Editing a nanobody against a DUF4304 protein

The target is the DUF4304 domain-containing protein from Aeromicrobium wangtongii.

Target sequence: MASSAQDAYEVLVEDFLSPALRDRDFKGSSGIYELPSASHWKRLSLQKSLYNDRDEIAFAANLLVVRRDLWDEMRARESMQHSVPRPGTLYNDPVEFMRLAPADDSDHWWQVSPRTDAASLAKDFMDLLDRFGIPWLDAKSA

Starting nanobody, numbered sequentially along the chain: DVQLQESGGGLVQAGGSLRLSCAASGSIGTVLQIGWWRQAPGKEREFVARIGFDGGTDLADSVKGRFTISIDSAENTLALQMNRLKPEDTAVYYCFAYFSRPYWGQGTQVTVSS

Backbone model:
């Protein structure tokens, strides 16, 4: 068992989620991932709650899609410094956002504690990503 | 659905201070972004201050050094401390939060007289 929720979260992300995401062609690590596309930025980022403590971490997954050409126009118009959409930043249109959740849930969070079964949680996460997340990324980049 | 309610607006003399509050029906700990935007008469709504989901803060250049944004976890409220107010700060101030989608408050009027 992990000694803290943070340790458990790191194990979940690095040892279970990152490899499973790589099996679906995502690049990245440590909660920040990209699905390569010539025409679009397609990104997934894990978000920890601001209210975590030593015994509990809650996290959600956020998805982002934007056409590369529209992103570049927006950057130029607004004199933005970064060439890619950044995690932790919300952007307006034309950037599309979705929080990964079941069909009937608009705000979905996973809970992590030192006792969390990382493999089971990762399976649940990847099932939702396969059913809802990747199809959304594909639909928004069609 | 998340409900956002602003309070603390009013009339104040230039050089004075006001503290705005925004109460949220959902846990602020789960936001993607939360912050303040404002709209002055005859102008477009503009960014004032925000807290991102990494906890980092960002303020518009026009308010840096004068405004402070914070979250009160015990009360589950967002605050904007506004010091050294100027007539140019006169606007309706809106609380904005993004959980899984954007939500806006109804706004609170701040009027700074010269």
């Amino acid at each position: 068992m992990a000694s803290s929720a943070q340790d458990a979260y790191e194990v979940l992300v690095e040892d279970f989620l990152s490899p499973a995401l790589r099996d679906r062609d995502f690049k990245g690590s440590s909660g920040i991932y990209e699905l390569p596309s010539a025409s679009h930025w397609k990104r997934l980022s894990l978000q920890k709650s601001l209210y975590n403590d030593r015994d509990e971490i809650a996290f959600a997954a956020n998805l982002l899609v934007v056409r590369r050409d529209l992103w570049d126009e927006m950057r130029a118009r607004e004199s933005m410094q970064h060439s890619v959409p950044r995690p932790g930043t919300l952007y307006n249109d034309p950037v599309e956002f979705m929080r990964l959740a079941p069909a009937d849930d608009s705000d979905h969070w996973w809970q992590v504690s030192p006792r969390t079964d990382a493999a089971s949680l990762a399976k649940d996460f990847m099932d939702l990503l396969d059913r809802f997340g990747i199809p959304w990324l594909d639909a928004k980049s069609a | 659905d998340v409900q956002l309610q602003e309070s603390g607006g009013g009339l104040v003399q230039a050089g004075g201070s006001l503290r705005l509050s925004c109460a949220a029906s959902g846990s602020i700990g789960t936001v993607l972004q939360i912050g303040w935007w404002r709209q002055a008469p005859g102008k477009e709504r503009e960014f004032v201050a925000r807290i991102g989901f990494d906890g980092g803060t960002d303020l518009a250049d026009s308010v840096k050094g004068r405004f402070t944004i914070s979250i009160d976890s015990a009360e589950n409220t967002l605050a904007l401390q506004m010091n050294r107010l100027k007539p140019e700060d006169t606007a309706v101030y809106y609380c904005f939060a993004y959980f899984s989608r954007p939500y806006w408050g109804q706004g609170t009027q701040v009027t700074v007289s010269s």

Every structure and effect on binding here is a computed prediction, and none has been measured.

Q: Would a binder with Gly29Tyr, Thr30Val and Arg50Lys hold the target more weakly than its parent, the starting design, or more strongly?

A: More weakly, the prediction says. In the parent's CDR1, the Gly29 backbone hydrogen-bonds to target Ser49 and the backbone of target Leu50, while Thr30 rests on target Trp109 and bonds through its backbone to target Arg99. Arg50, in CDR2, only grazes target Leu90. The mutant cannot be placed reliably on the target, and no single edit can be blamed. None is kept.

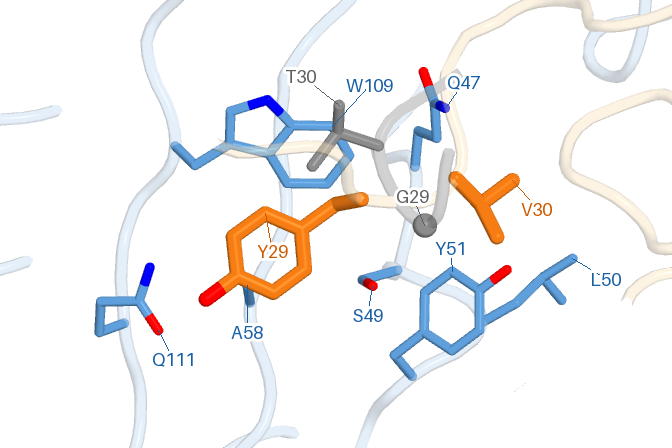
Thr30Val and Gly29Tyr near target Ser49, Leu50 and Trp109, with old side chains gray, new ones orange and target residues blue. Throughout, dashed lines are the polar contacts of just the one model drawn; the text follows the consensus of the predictions, so the two can differ.

Q: Can I order Ile28Asp without worrying about losing binding?

A: No, binding is predicted to drop. Ile28, in CDR1, only brushes target Leu50 and Tyr51, yet with aspartate the binding arrangement becomes uncertain. A charge may be unwelcome beside those largely nonpolar side chains, though such faint contacts explain little. Ile28 stays.

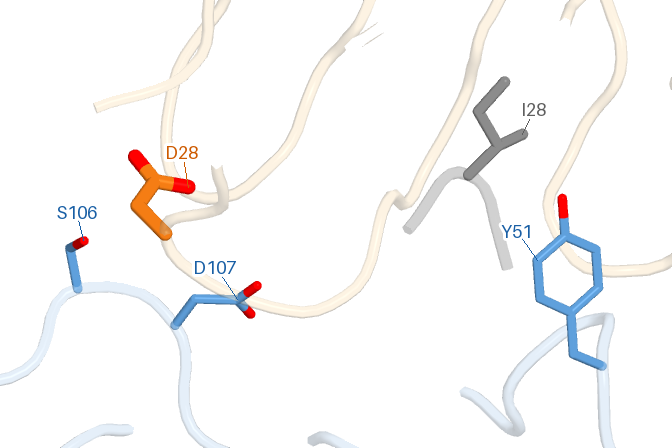
Ile28Asp laid onto the parent's pose, with target Tyr51, Ser106 and Asp107.

Q: What verdict would you give Gly29Leu, Thr30Ser and Tyr98Gln together?

A: Unfavourable; modelled binding goes down. The edits add bulk where CDR1 bonds to target Ser49 and Leu50, remove a methyl group beside target Trp109, and replace the CDR3 ring lying on target Leu90 with a polar amide. Any of these might hurt, but there is no dependable complex to show which. The parent stands.

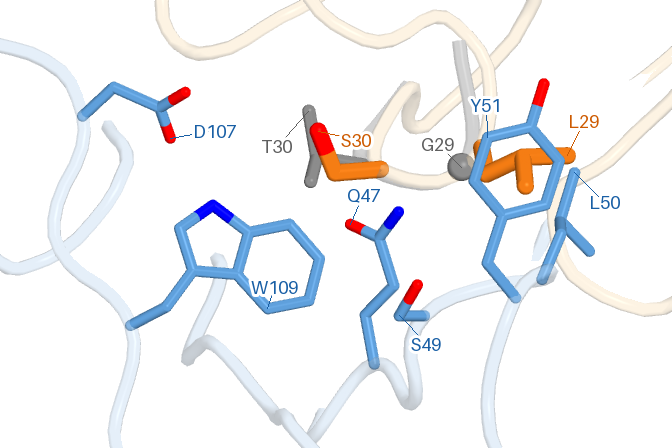
Gly29Leu and Thr30Ser overlaid on the parent's pose, near target Ser49, Leu50 and Trp109.

Q: What does Ser100Thr do to the interaction with the target?

A: It is predicted to tighten it. Ser100, in CDR3, sits against target Asp107. Threonine keeps that contact and also reaches target Arg99. It retains the hydroxyl and adds a methyl group, which plausibly fills a little space beside the long arginine side chain. This mutant becomes the parent.

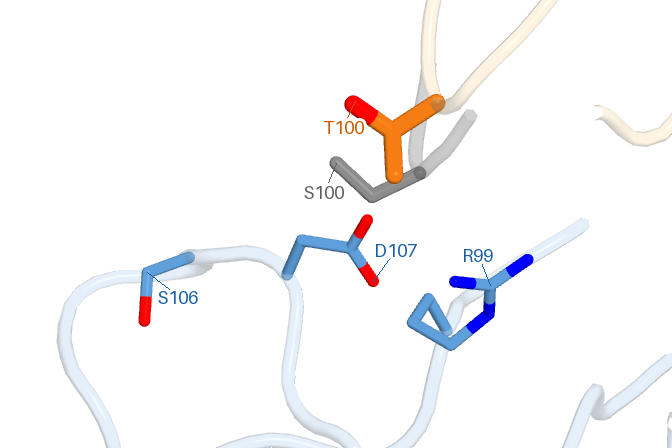
Ser100Thr with target Arg99, Ser106 and Asp107.

Q: Can you tell me whether combining Ile28Phe, Gly29Pro and Tyr98Phe damages the interface?

A: Yes, binding is expected to suffer badly. The parent has Ile28 lightly against target Leu50 and Tyr51, Gly29 bonded to target Ser49 and Leu50, and Tyr98 on target Leu90. The mutant finds no convincing fit. Proline restricts the backbone and lacks an amide hydrogen, making it a suspect, although its effect is not isolated. The edits are dropped.

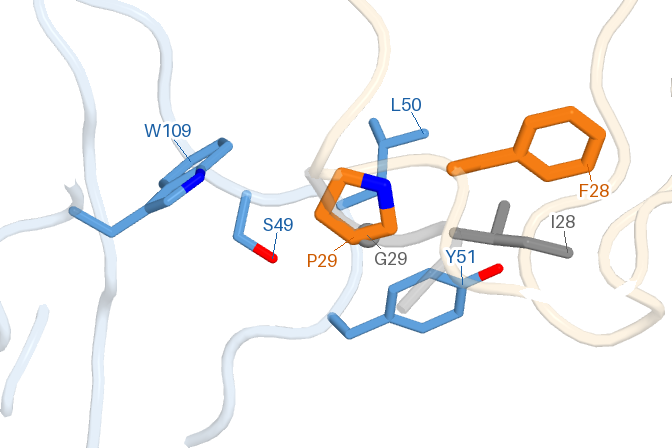
Gly29Pro and Ile28Phe beside target Ser49, Leu50 and Tyr51.

Q: Say we engineer Leu32Phe, Tyr98Lys and Thr100Ser into the binder. Gain, loss, or no real change in binding?

A: A large predicted loss. In the parent, Leu32 of CDR1 meets target Phe97, Tyr98 meets target Leu90, and Thr100 meets target Arg99 and Asp107. The new contacts are too uncertain to read. Serine undoes the earlier gain, while a bulkier residue at 32 and a charge at 98 may disturb the hydrophobic packing. We keep the parent.

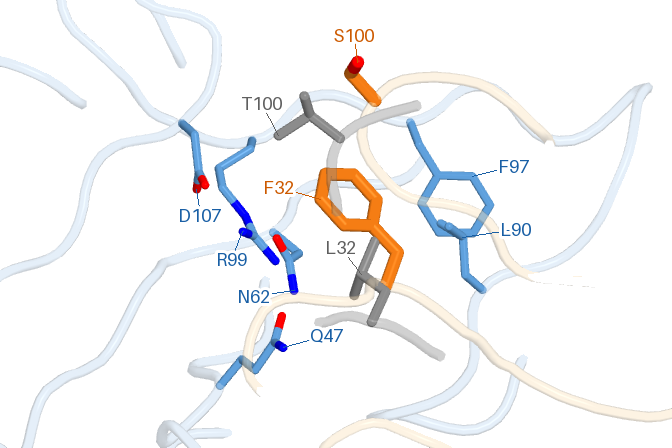
Leu32Phe and Thr100Ser with target Leu90, Phe97, Arg99 and Asp107.

Q: Would the Val31Ile mutant bind more weakly than the parent, or more strongly?

A: Far more weakly, by prediction. Val31, in CDR1, hydrogen-bonds through its backbone to target Gln47, and with isoleucine the binder has no settled position. That bond does not explain the result, since isoleucine has the same backbone. Perhaps the loop cannot take an extra carbon here without shifting. Val31 stays.

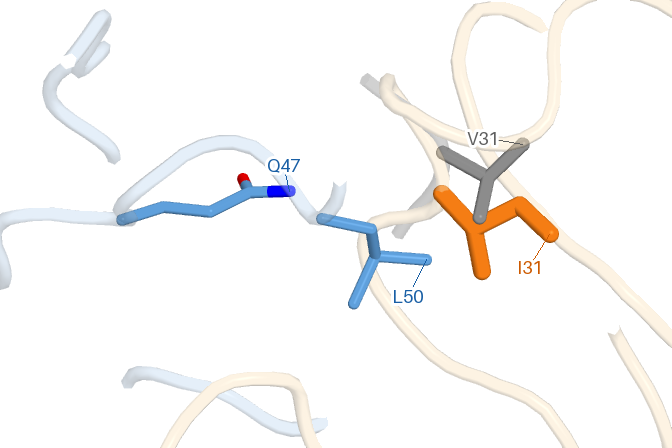
Val31Ile near target Gln47 and Leu50.

Q: Can I order Ile28Tyr, Gly29Phe and Phe53Thr together without risking binding?

A: No, computed binding falls steeply. Large rings replace Ile28 and Gly29 where CDR1 runs along target Ser49, Leu50 and Tyr51, and CDR2 loses the Phe53 ring that lies against target Gln47 and Gly88. No trustworthy complex emerges. Crowding of the CDR1 backbone is a reasonable guess, but the edits cannot be separated, and all are set aside.

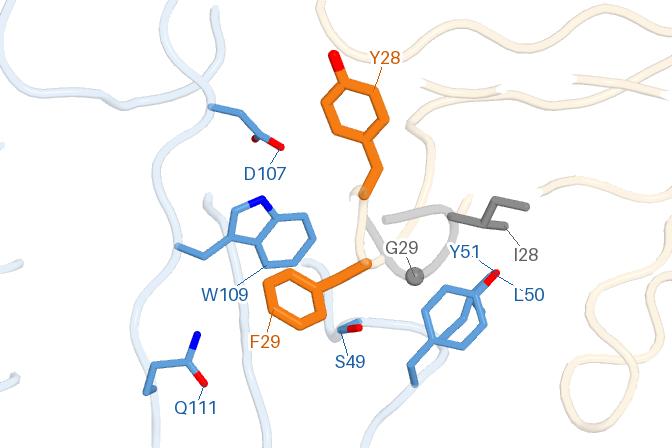
Gly29Phe and Ile28Tyr with target Ser49, Leu50, Tyr51 and Trp109.

Q: What is your verdict on Thr30Trp, Tyr98Met and Thr100Lys?

A: Very unfavourable; predicted binding goes far down. In this parent, Thr30 touches target Trp109 and its backbone bonds to target Gln47, while Tyr98 covers target Leu90 and Thr100 lies against target Arg99 and Asp107. With the mutant's placement unresolved, we can only suppose that tryptophan is too large, methionine fits less well than a ring, or lysine sits poorly by the arginine. Nothing is carried forward.

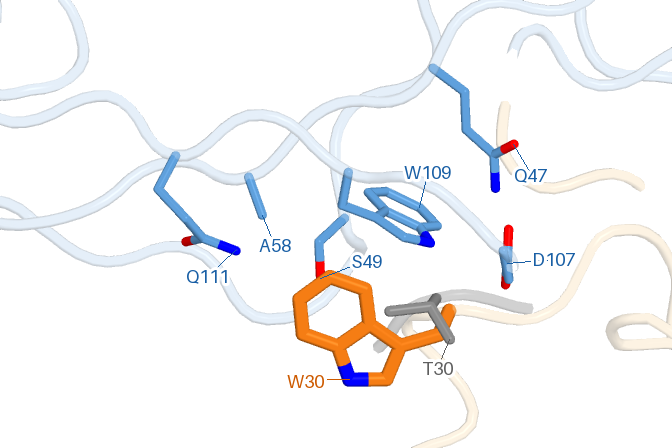
Thr30Trp among target Gln47, Asp107, Trp109 and Gln111.

Q: What do Gly29Tyr, Leu32Pro and Asp54Ala do to the interaction?

A: They are predicted to loosen it greatly. The parent's Gly29 bonds to target Ser49 and Leu50, Leu32 leans on target Phe97, and Asp54, in CDR2, just skims target Leu50. The mutant has no clear way of sitting on the target. A bulky ring and a proline may together distort CDR1, though each edit's share is unknown. The parent is unchanged.

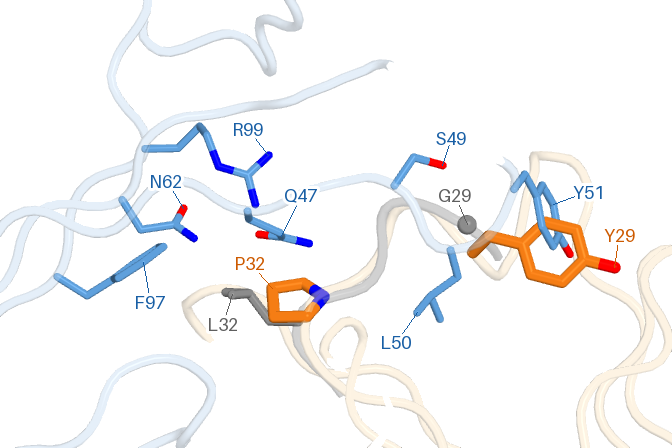
Leu32Pro and Gly29Tyr laid onto the parent's pose, with target Ser49, Leu50 and Phe97.

Q: Would you be able to tell me whether Thr30His damages the interface?

A: It is expected to benefit binding. Threonine rests on target Trp109, with a backbone bond to target Gln47. Histidine no longer shows that backbone bond, but it both packs against target Trp109 and hydrogen-bonds to it. Its ring offers a flat face along with polar nitrogens, which probably suits this partner. Thr30His joins Ser100Thr in the parent.

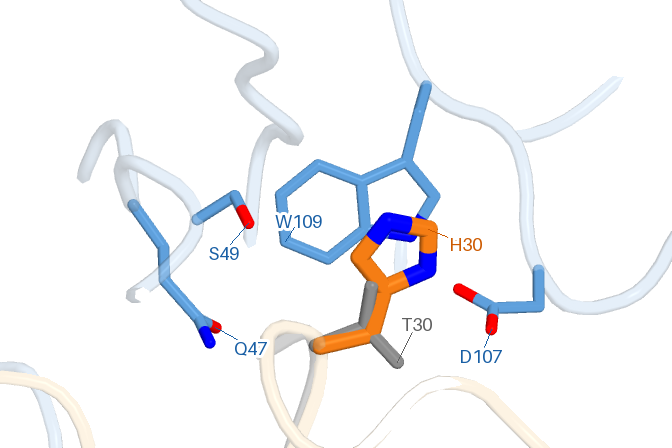
Thr30His with target Gln47, Ser49, Asp107 and Trp109.

Q: Say we introduce Phe53Val, Asp54Gly and Tyr98Phe. Gain, loss, or no real change?

A: A predicted gain. Val53 keeps phenylalanine's contacts with target Gln47 and Gly88, and Gly54, like the aspartate, hardly meets target Leu50. Phe98 stays on target Leu90 and now also reaches target Phe97. Shedding the hydroxyl may help the ring settle into that hydrophobic patch, but the credit belongs to the set. All three edits pass into the parent.

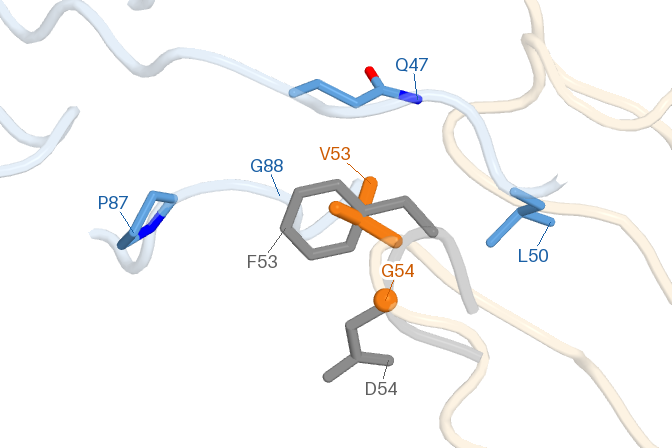
Phe53Val and Asp54Gly near target Gln47, Leu50, Pro87 and Gly88.

Q: Would the Val53Met mutant bind more weakly than the parent, or more strongly?

A: Probably neither; the predictions are roughly equal. Methionine keeps valine's contacts with target Gln47 and Gly88 and adds target Pro87. Meanwhile, the backbone bond from binder His30 switches from target Arg99 to target Gln47. Position 53 seems to accept different hydrophobic shapes without rewarding extra reach. Val53 stays.

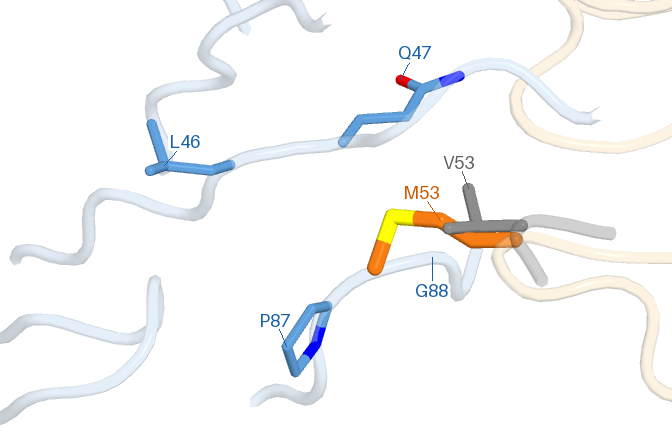
Val53Met with target Leu46, Gln47, Pro87 and Gly88.

Q: Can I order Ile28Val, Gly52Thr and Gly55Gln without worrying about binding?

A: No, expect a sharp drop. All three parent residues only graze target Leu50, with Ile28 also brushing target Tyr51, and the mutant cannot be positioned with any certainty. These contacts do not account for the loss. The glycines may allow a CDR2 shape that other residues resist. The edits are discarded.

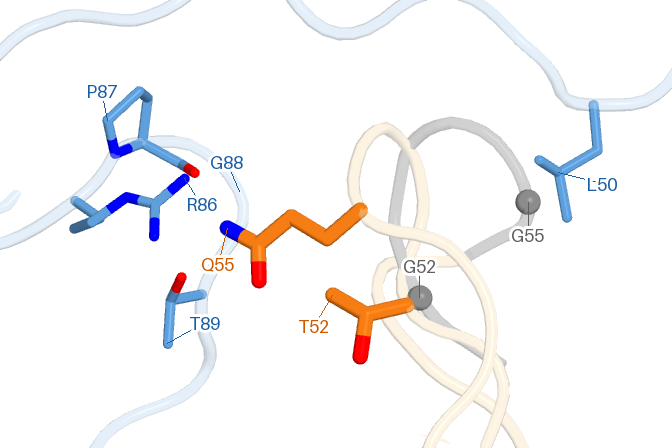
Gly55Gln and Gly52Thr overlaid on the parent's pose, near target Leu50, Pro87 and Gly88.

Q: What verdict would you give Thr100Gly?

A: Strongly unfavourable; modelled binding goes far down. Threonine lies against target Arg99 and Asp107, whereas glycine loses both and merely brushes target Phe97. Binder Leu32 also comes off target Leu90. This suggests that the small CDR3 side chain helps seat the neighbouring interface as well as making its own contacts. Thr100 stays.

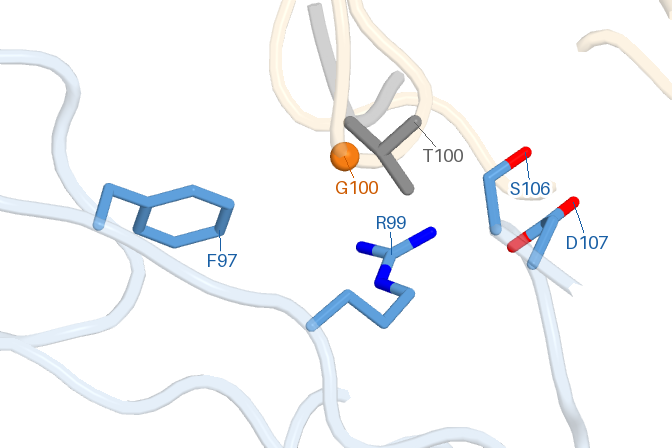
Thr100Gly with target Phe97, Arg99 and Asp107.

Q: What does Gly29Leu do to the interaction with the target?

A: It loosens it greatly in the prediction. Gly29 brings the binder's backbone close enough to bond with target Ser49 and Leu50, and leucine leaves no credible bound arrangement. Here the edit stands alone, so replacing this glycine is enough to cause the loss. A side chain probably blocks that close approach or disfavours the backbone shape it needs, which would also fit the mutants carrying tyrosine, proline and phenylalanine here. Gly29 stays.

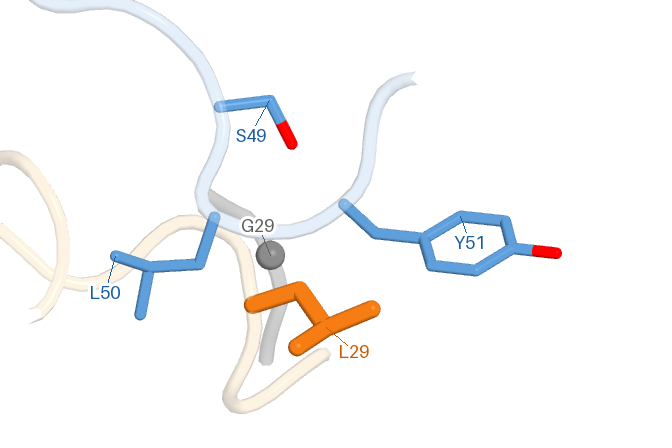
Gly29Leu beside target Ser49, Leu50 and Tyr51.

The best design overall carries Thr30His, Phe53Val, Asp54Gly, Tyr98Phe and Ser100Thr. It is predicted to bind far better than the starting nanobody, with a confidently modelled interface.

Final sequence: DVQLQESGGGLVQAGGSLRLSCAASGSIGHVLQIGWWRQAPGKEREFVARIGVGGGTDLADSVKGRFTISIDSAENTLALQMNRLKPEDTAVYYCFAFFTRPYWGQGTQVTVSS

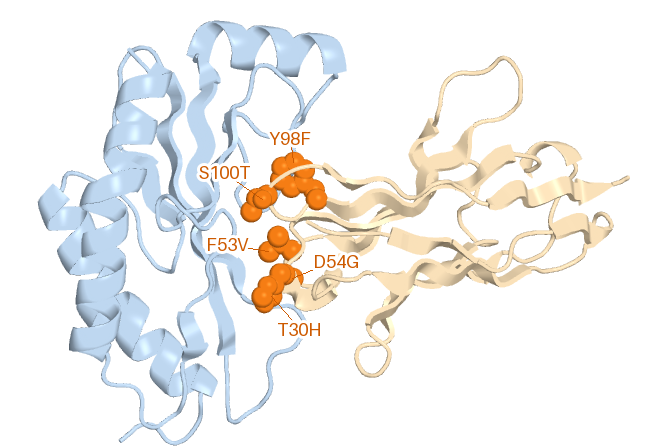
The whole final complex, with the target pale blue, the binder pale orange and the side chains that differ from the start as orange spheres.

What, then, does this target want from a binder? The predictions favor a CDR1 whose backbone can bond to target Gln47, Ser49, Leu50 and Arg99. That means glycine at binder position 29, valine rather than isoleucine at 31, and histidine at 30, where a polar ring both packs and bonds with target Trp109.

They also favor hydrophobic cover for target Leu90 and Phe97, supplied by binder Leu32 and Phe98, with binder Gln33 and Phe96 adding to the packing on the target leucine. At binder position 100, threonine does better than serine and far better than glycine against target Arg99 and Asp107. At 53, valine and methionine serve about equally against target Gln47 and Gly88. Framework residues Ile71, Ser73 and Asn76 engage target Tyr51, though no mutant tests them.

The predictions argue against replacing binder Gly29, enlarging Val31 or putting aspartate at 28. More tentatively, since these edits come only in combinations, they discourage glutamine, lysine or methionine at 98 and the replacement of Leu32, Gly52 or Gly55. The changes they favor keep CDR1 bonded along the target while extending contacts that the binder already makes.